The target is a molybdopterin-binding protein from Bacteroidota.

Target sequence: MKLKFILHVSLLTVFSVLNAQQNIKPTESIKVFGAVKNSITFNIDDLDKLPKTRVKDLVIYNPVGEIKDILSGMRGVLLKNALSAIQYDYEKPRELNEFYFVLKASDGYKAVFSWNEIYNTEAGNQYFIITEIQGKTLDQIPNRIIFLSAADLKTGRRYIKGLSEIEVKKAD

Starting minibinder: EEEESSSASSAGRAELVRFLKRLVKKYQSKLRAALKSGGDISALIAVIKELLKALEAAAKISDYEELFRLVARALQRVKDILQ

This is the structural model for those sequences.
């Protein structure tokens, strides 16, 4: 009983570290595709050319309200600015009300944002692709592009490490 | 702006201290497991030392913003050790 518990905790610790590094590919670019006239891809260099904003210090809460992480020293690119080159596949501009985005991590984690949420609310001014965190720039951050919303209550729900794809969709 | 409230600052401070204590317990448990399995313990010891230093310093800090920065820096050092 004691030995099995100790072995499980020890193996879980090593397993978690190894699995996280083995199961998560470094993200060097983001592909935008779907209900768009042309897919686009932007990389770390493209992000570096966009305006940067200081991101407030943030506590990452899990869904039950426990602290998962504490983030500071952040700068980021607004998601609305990163997506500004998209040419949406619609006939009439009012159809933008029907568009949404699935942000996908390389490990399969997903979060959803509507076009209106990004462009037509104040919360859209708090959606960031992180370019600097805790004194480290993107070229110094090991292995992934981070997205977060500083406007959420349970900040961990849309905290994405290893952002690799954004699928643009139109409501059916 | 909610962190500037005296009452909110006190609750937030307590939350950060509880988080540090939880991390100390987590890594102490991992160290005990590694000792029994004969695994490498050097990184775990370094992590626990950093967290205990942070917890000791936190006892002397009443300002929420200062405590937040201390905890954030300690977490970064832990991440660097485990990297």

The structures and the effects of each edit are computational predictions, not measurements.

## Variant 1

F68L + A72R + L75V changes the binder's third helix. Phe68 lies against the target's Asp57, Val59 and Ile70, while Leu75 rests on that same isoleucine and Ala72 brushes it.

The variant is expected to bind about as well as the starting design, which stays in place. The binder shifts, and Arg72 forms a salt bridge with target Asp57, but the smaller Leu68 and Val75 only graze the surface. Gains and losses may cancel.

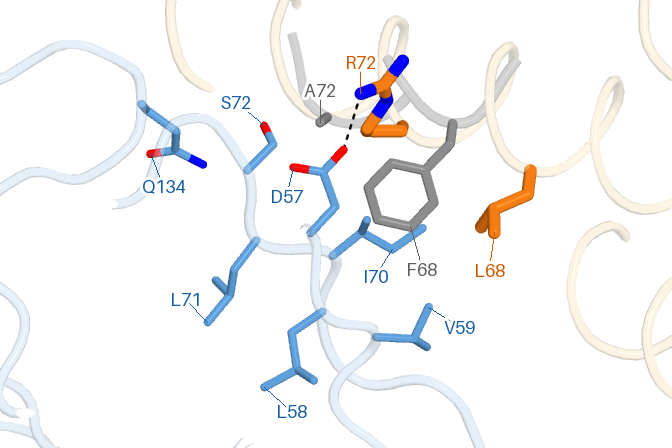
F68L and A72R near target Asp57, Val59 and Ile70, with old side chains gray, new ones orange and target residues blue. Dashes in these pictures mark polar contacts in a single prediction; the text follows the consensus of the predictions, so the two can differ.

## Variant 2

In R13M + L75V + Q76A, the binder's Arg13, on helix 1, has no lasting contact. On helix 3, Leu75 meets target Ile70 and Gln76 meets target Gln134.

This is expected to be a much stronger binder and becomes the best design so far. Met13 stays out of the interface, Val75 makes light contact, and Ala76 still meets Gln134. The binder's Lys79 and Gln83 gain hydrogen bonds to target Gln134 and Lys136, respectively. Smaller side chains may let the end of helix 3 settle better, though no single edit can take the credit.

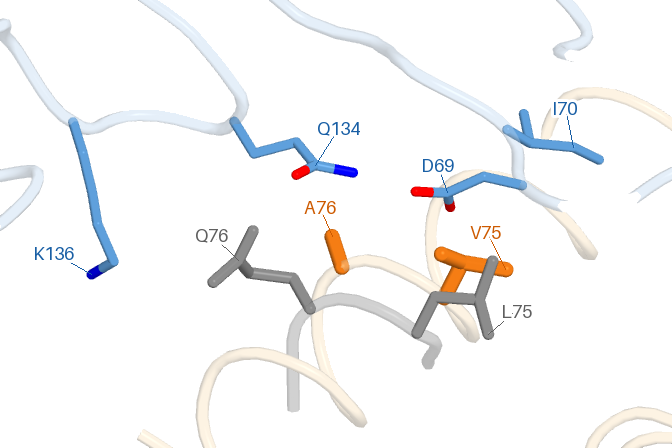
L75V and Q76A beside target Asp69, Ile70, Gln134 and Lys136.

## Variant 3

S9N + G12H + E15L alters helix 1, where only Glu15 of the three touches the target, at Ile67.

A weaker binder is expected, so the edits are dropped. Leu15 keeps the Ile67 contact, and the other two make none. Elsewhere, binder Arg18 gains a salt bridge with target Glu66, while binder Lys79 loses its hydrogen bond to target Gln134. These mixed changes don't clearly explain the decline.

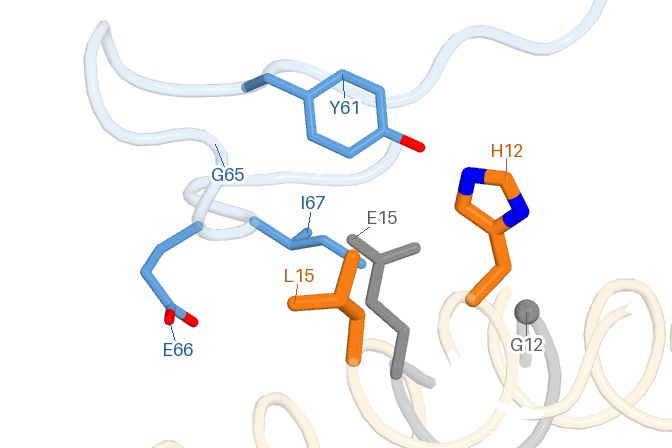
E15L and G12H with target Tyr61, Gly65, Glu66 and Ile67.

## Variant 4

L16F + F19L + R22I moves further along helix 1. Leu16 brushes target Ile67 and Ile70, Phe19 sits against both and target Lys68, and Arg22 hydrogen-bonds to the Ile67 backbone.

The result is expected to be a much weaker binder and cannot be placed reliably on the target. Losing both the ring at 19 and the hydrogen bond donor at 22 is a plausible cause, as is extra bulk at 16.

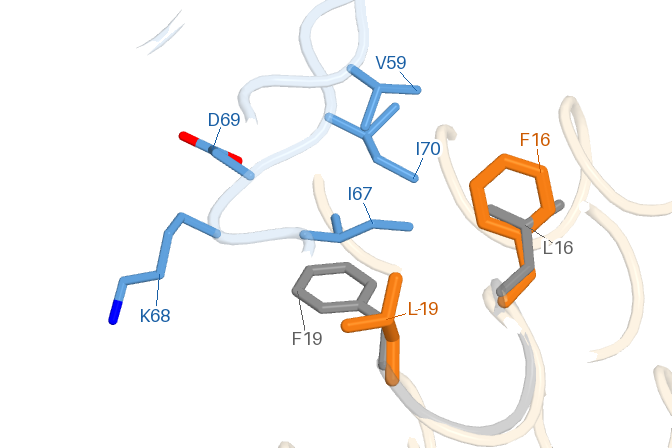
F19L and L16F, laid onto the earlier design's pose, near target Ile67, Lys68 and Ile70.

## Variant 5

A72L + A76L + D80E enlarges three side chains on helix 3. Ala72 grazes target Ile70 and Ser72, Ala76 meets target Gln134, and Asp80 forms a salt bridge with target Lys136.

This variant is expected to be a weaker binder and is set aside. Both leucines make contact, but the binder moves and Glu80 fails to keep the salt bridge. Binder Lys79 also loses its bond to Gln134. The added bulk may push the helix out of position.

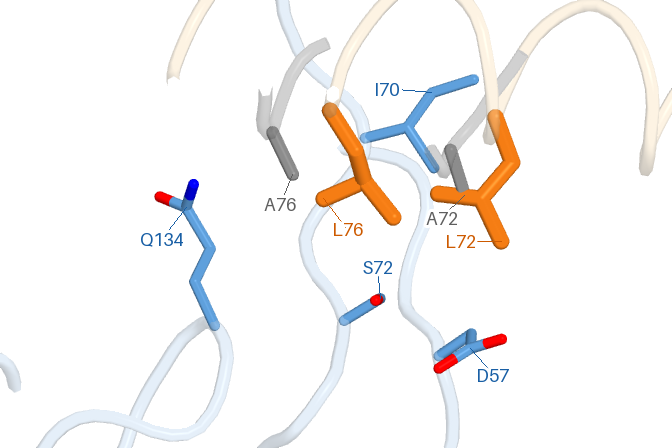
A72L and A76L facing target Ile70, Ser72 and Gln134.

## Variant 6

G12H + E15Q + F68L spans helices 1 and 3. Gly12 has no regular partner, Glu15 lies against target Ile67, and Phe68 covers target Asp57, Val59 and Ile70.

The combination is expected to be a stronger binder, and all three edits carry forward. Gln15 hydrogen-bonds to the backbone of target Gly65, and binder Lys79 to that of target Ile70. Leu68 touches only lightly, and His12 stays free. The backbone bonds may explain the gain, but G12H and F68L have each appeared before without an improvement, so context may matter.

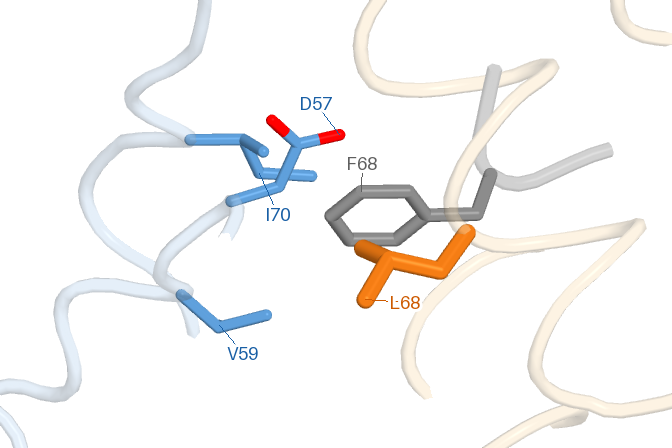
F68L next to target Asp57, Val59 and Ile70.

## Variant 7

Next comes F19W + L68V + D80H. The binder's Phe19 rests on target Ile67 and Ile70, Leu68 skims the patch around target Val59, and Asp80 now has no stable contact.

A much weaker binder is expected. Trp19 keeps both isoleucine contacts and hydrogen-bonds to the Ile67 backbone, Val68 meets Val59, and His80 finds no partner. However, binder Arg22 and Lys79 both lose their bonds to the target's backbone. The larger indole ring may disturb that arrangement, although its effect is not isolated.

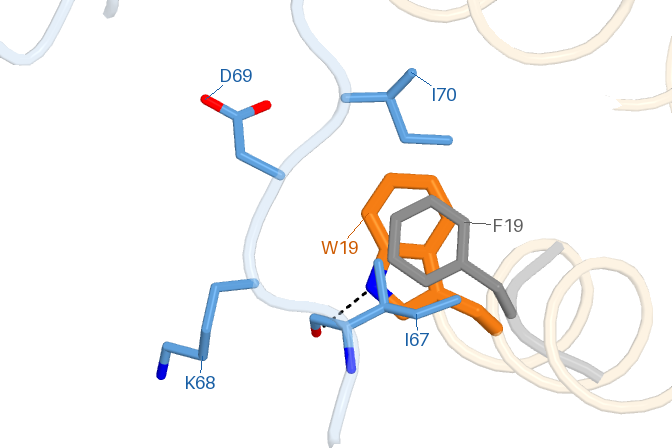
F19W against the target stretch from Ile67 to Ile70.

## Variant 8

A76H + D80S replaces the binder's Ala76, which brushes target Ser72 and Gln134, and its unpaired Asp80.

The pair is expected to give a weaker binder than the best design so far. His76 makes fuller contact with Gln134 and Ser80 makes none, while binder Leu16 loses its hold on target Ile67. As in variant 5, a larger residue at 76 may fit locally at a cost elsewhere.

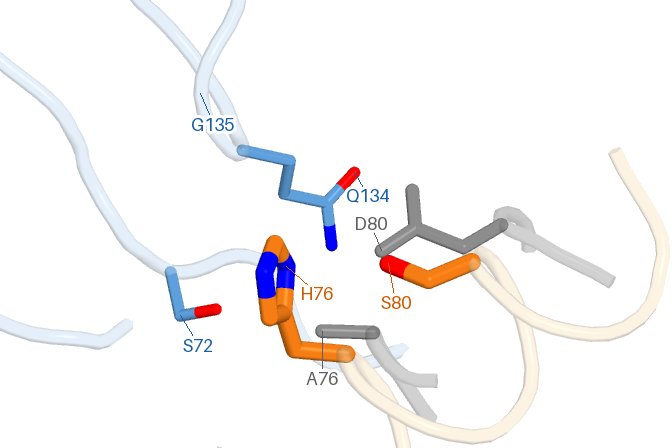
A76H and D80S near target Ser72, Gln134 and Gly135.

## Variant 9

S9Q + R69E changes Ser9 on helix 1 and Arg69 on helix 3, neither of which consistently touches the target.

Predicted binding is essentially unchanged, and the edits are not kept. The new side chains also stay out of the interface, though binder Gln15 gains contact with target Ile67. Even a charge reversal seems to matter little at a position with no partner.

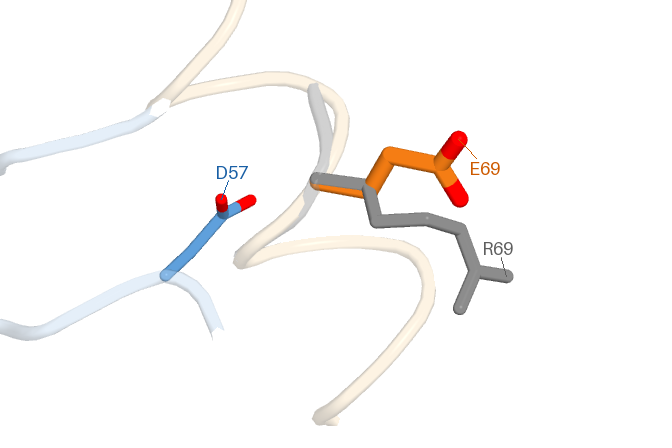
R69E and target Asp57, with the old binder laid onto the new pose.

## Variant 10

A76Q + K79V sits late in helix 3. Ala76 grazes target Ser72 and Gln134. Lys79 forms a salt bridge with target Asp69, hydrogen-bonds to the target's Ile70 backbone and leans on Gln134.

This is expected to be a much weaker binder. The pose changes, and although Gln76 bonds to the Gln134 backbone, Val79 hardly reaches the target. Valine has neither lysine's length nor its charged tip, so the lost polar contacts are a likely cause.

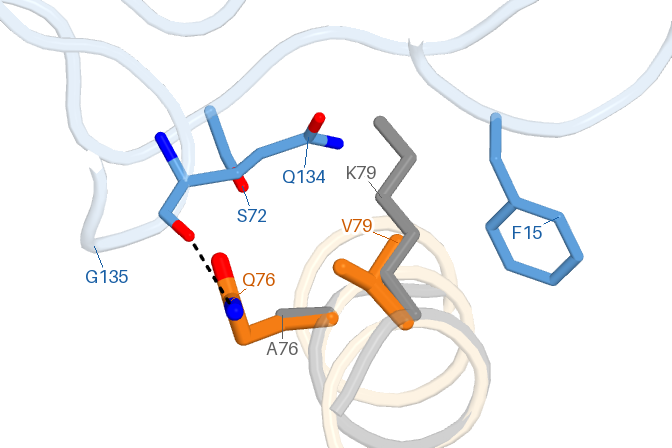
K79V and A76Q near target Ser72 and Gln134, with the old binder laid onto the new pose.

## Variant 11

Q15E + V71A restores the binder's original glutamate and trims helix 3. Beforehand, Gln15 bonds to the backbone of target Gly65, and Val71 presses on target Ile70.

Expected to be a stronger binder, this becomes the best design so far. Glu15 lies against target Ile67 and hydrogen-bonds to its backbone, while Ala71 only brushes Ile70. The gain could come from the new bond, from extra room around Ile70, or from both.

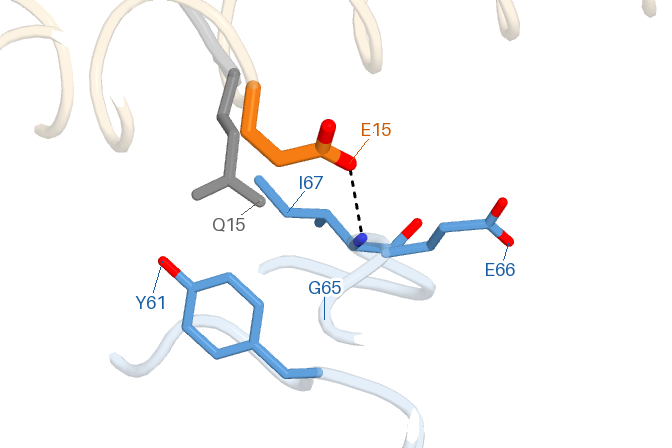
Q15E beside target Tyr61, Gly65, Glu66 and Ile67.

## Variant 12

L16M + F19W + A72M changes three contact residues. The binder's Leu16 meets target Ile67, Phe19 spans the target from Ile67 to Ile70, and Ala72 now touches target Asp57.

The variant is expected to be a much weaker binder, with no dependable placement from which to read contacts. All three replacements are hydrophobic, so shape may be the problem. Tryptophan at 19 again accompanies a steep decline, though again alongside other edits.

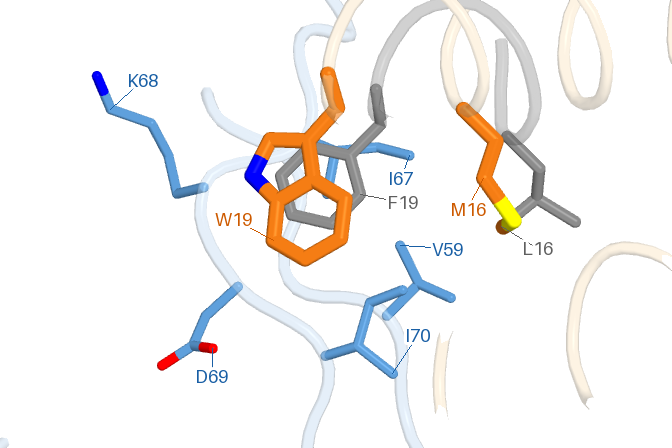
F19W and L16M with target Val59 and Ile67 through Ile70.

## Variant 13

E15F + A71F + Q83Y introduces three aromatic rings. Glu15 bonds to the backbone of target Ile67, Ala71 grazes target Ile70, and the binder's last residue, Gln83, hydrogen-bonds to target Lys136.

These edits are expected to make a much weaker binder. In the shifted complex, both phenylalanines make only glancing contact, and Tyr83 turns to target Leu18 and Asn19. Binder Asp80 regains its salt bridge with Lys136, but the rings appear to cost the earlier hydrogen bonds while adding little packing at the main site.

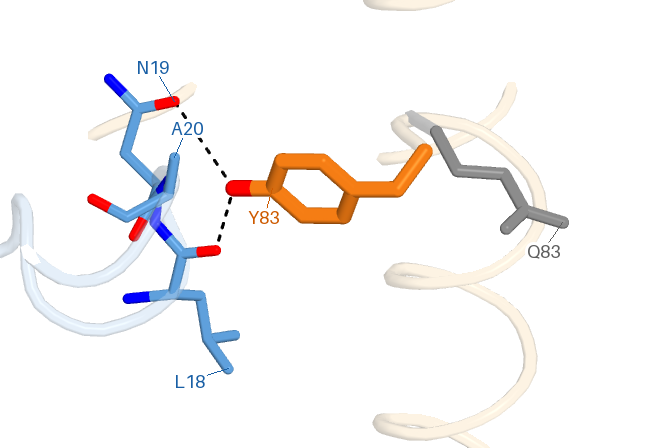
Q83Y near target Leu18, Asn19 and Ala20, with the old binder laid onto the new pose.

## Variant 14

V75M + K79E replaces the binder's Val75, which sits against target Ile70, and Lys79, which bonds to that residue's backbone and pairs with target Asp69.

Here too, a much weaker binder is expected. The binder shifts, Met75 makes only faint contact, and Glu79 keeps neither of lysine's interactions. Its negative charge probably repels Asp69, and it cannot donate a hydrogen bond to a backbone carbonyl.

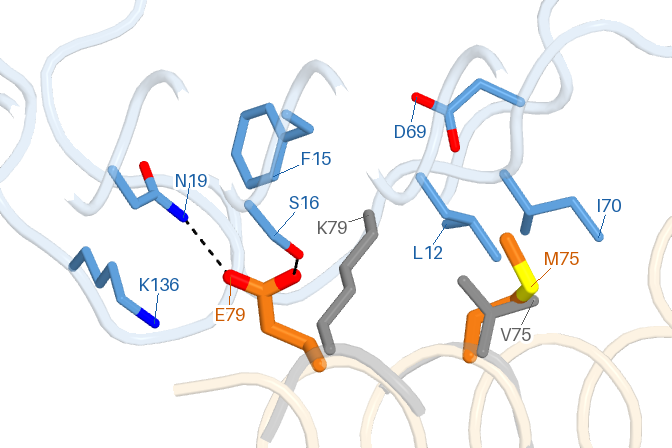
K79E and V75M near target Asp69, Ile70 and Lys136, with the old binder laid onto the new pose.

## Variant 15

L16R + A72N + K79R involves both contacting helices. Leu16 rests on target Ile67, Ala72 meets target Asp57, and Lys79 holds target Asp69 and the Ile70 backbone.

The result is expected to be a much weaker binder, and its position on the target is uncertain. Arg16 may put a charge against a hydrophobic surface. Arg79 keeps the positive charge with a different shape, but whether it would be tolerated alone is unknown.

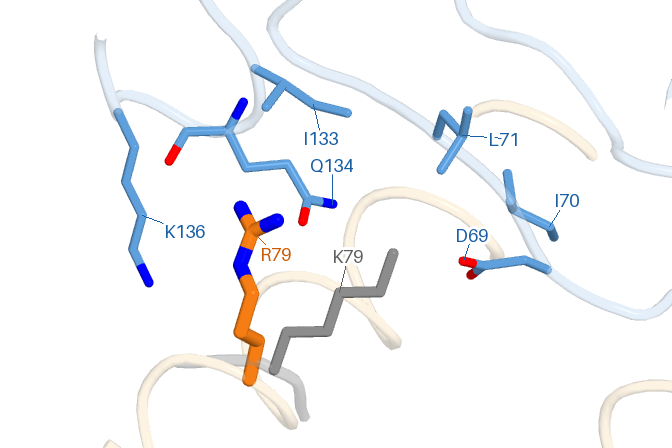
K79R, laid onto the earlier design's pose, near target Asp69, Ile70 and Gln134.

## Variant 16

F19M + Y64L removes two rings from the binder. Phe19 lies along target Ile67 through Ile70, while Tyr64, on helix 3, just reaches target Val59 and Tyr61.

This variant is expected to be a much weaker binder, and no reliable complex emerges. Flexible methionine may be a poor substitute for a flat phenyl ring against the target's strand, though losing Tyr64 could also contribute.

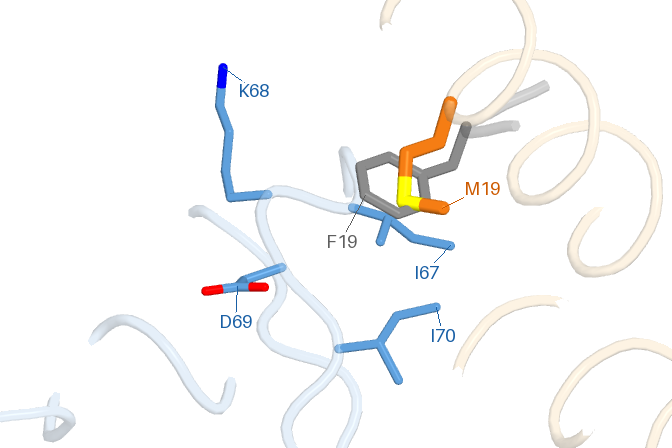
F19M with target Ile67, Lys68, Asp69 and Ile70.

## Variant 17

Y64M + V75Y + A76Q runs along helix 3. Tyr64 brushes target Val59 and Tyr61, Val75 rests on target Ile70, and Ala76 skims target Ser72 and Gln134.

A much weaker binder is expected, again without a trustworthy pose. Tyr75 and Gln76 may crowd a face suited to small residues. This variant also shares the loss of Tyr64 with the previous one, so that residue may matter more than its light contacts suggest.

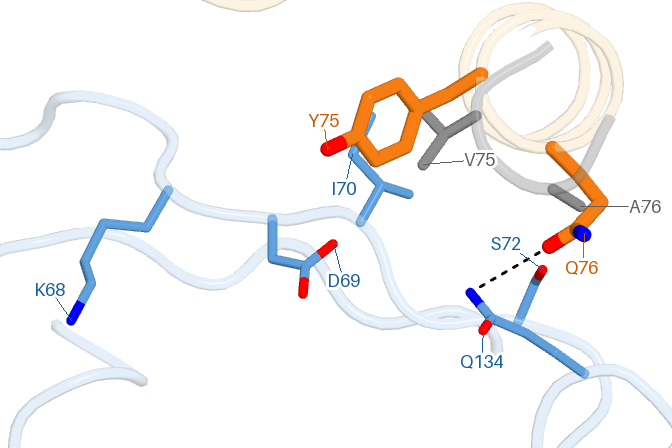
V75Y and A76Q with target Asp69, Ile70, Ser72 and Gln134.

## What this target wants

Variant 11 is the best design overall and is expected to be a much stronger binder than the start, with a confidently predicted interface. It carries G12H + R13M + F68L + V71A + L75V + Q76A.

Final sequence: EEEESSSASSAHMAELVRFLKRLVKKYQSKLRAALKSGGDISALIAVIKELLKALEAAAKISDYEELLRLAARAVARVKDILQ

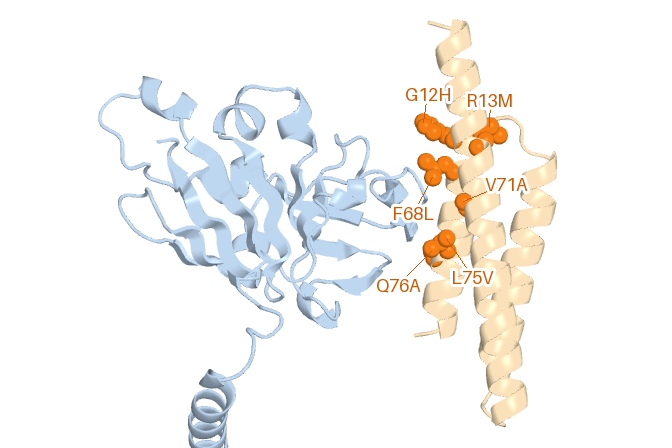
The final complex, with the target pale blue, the binder pale orange and side chains that differ from the start as orange spheres.

The predictions favor a binder that grips the target's Ile67 to Ile70 stretch through both side chains and backbone. On helix 1, that means hydrophobic Leu16 against Ile67, a phenylalanine at 19 lying along the stretch, and Glu15 and Arg22 hydrogen-bonding to the Ile67 backbone. On helix 3, it means a long, positive Lys79 that reaches both target Asp69 and the Ile70 backbone. Just beyond, polar Gln83 bonds to target Lys136.

Small side chains are favored nearby on helix 3: alanine at 71, 72 and 76, and valine at 75. Because the edits come in groups, these preferences are inferences. With that caution, the predictions argue against replacing the binder's Phe19 or Tyr64, putting a charge at 16, making 79 neutral or acidic, or adding bulk to the face of helix 3 that meets target Ile70 and Gln134.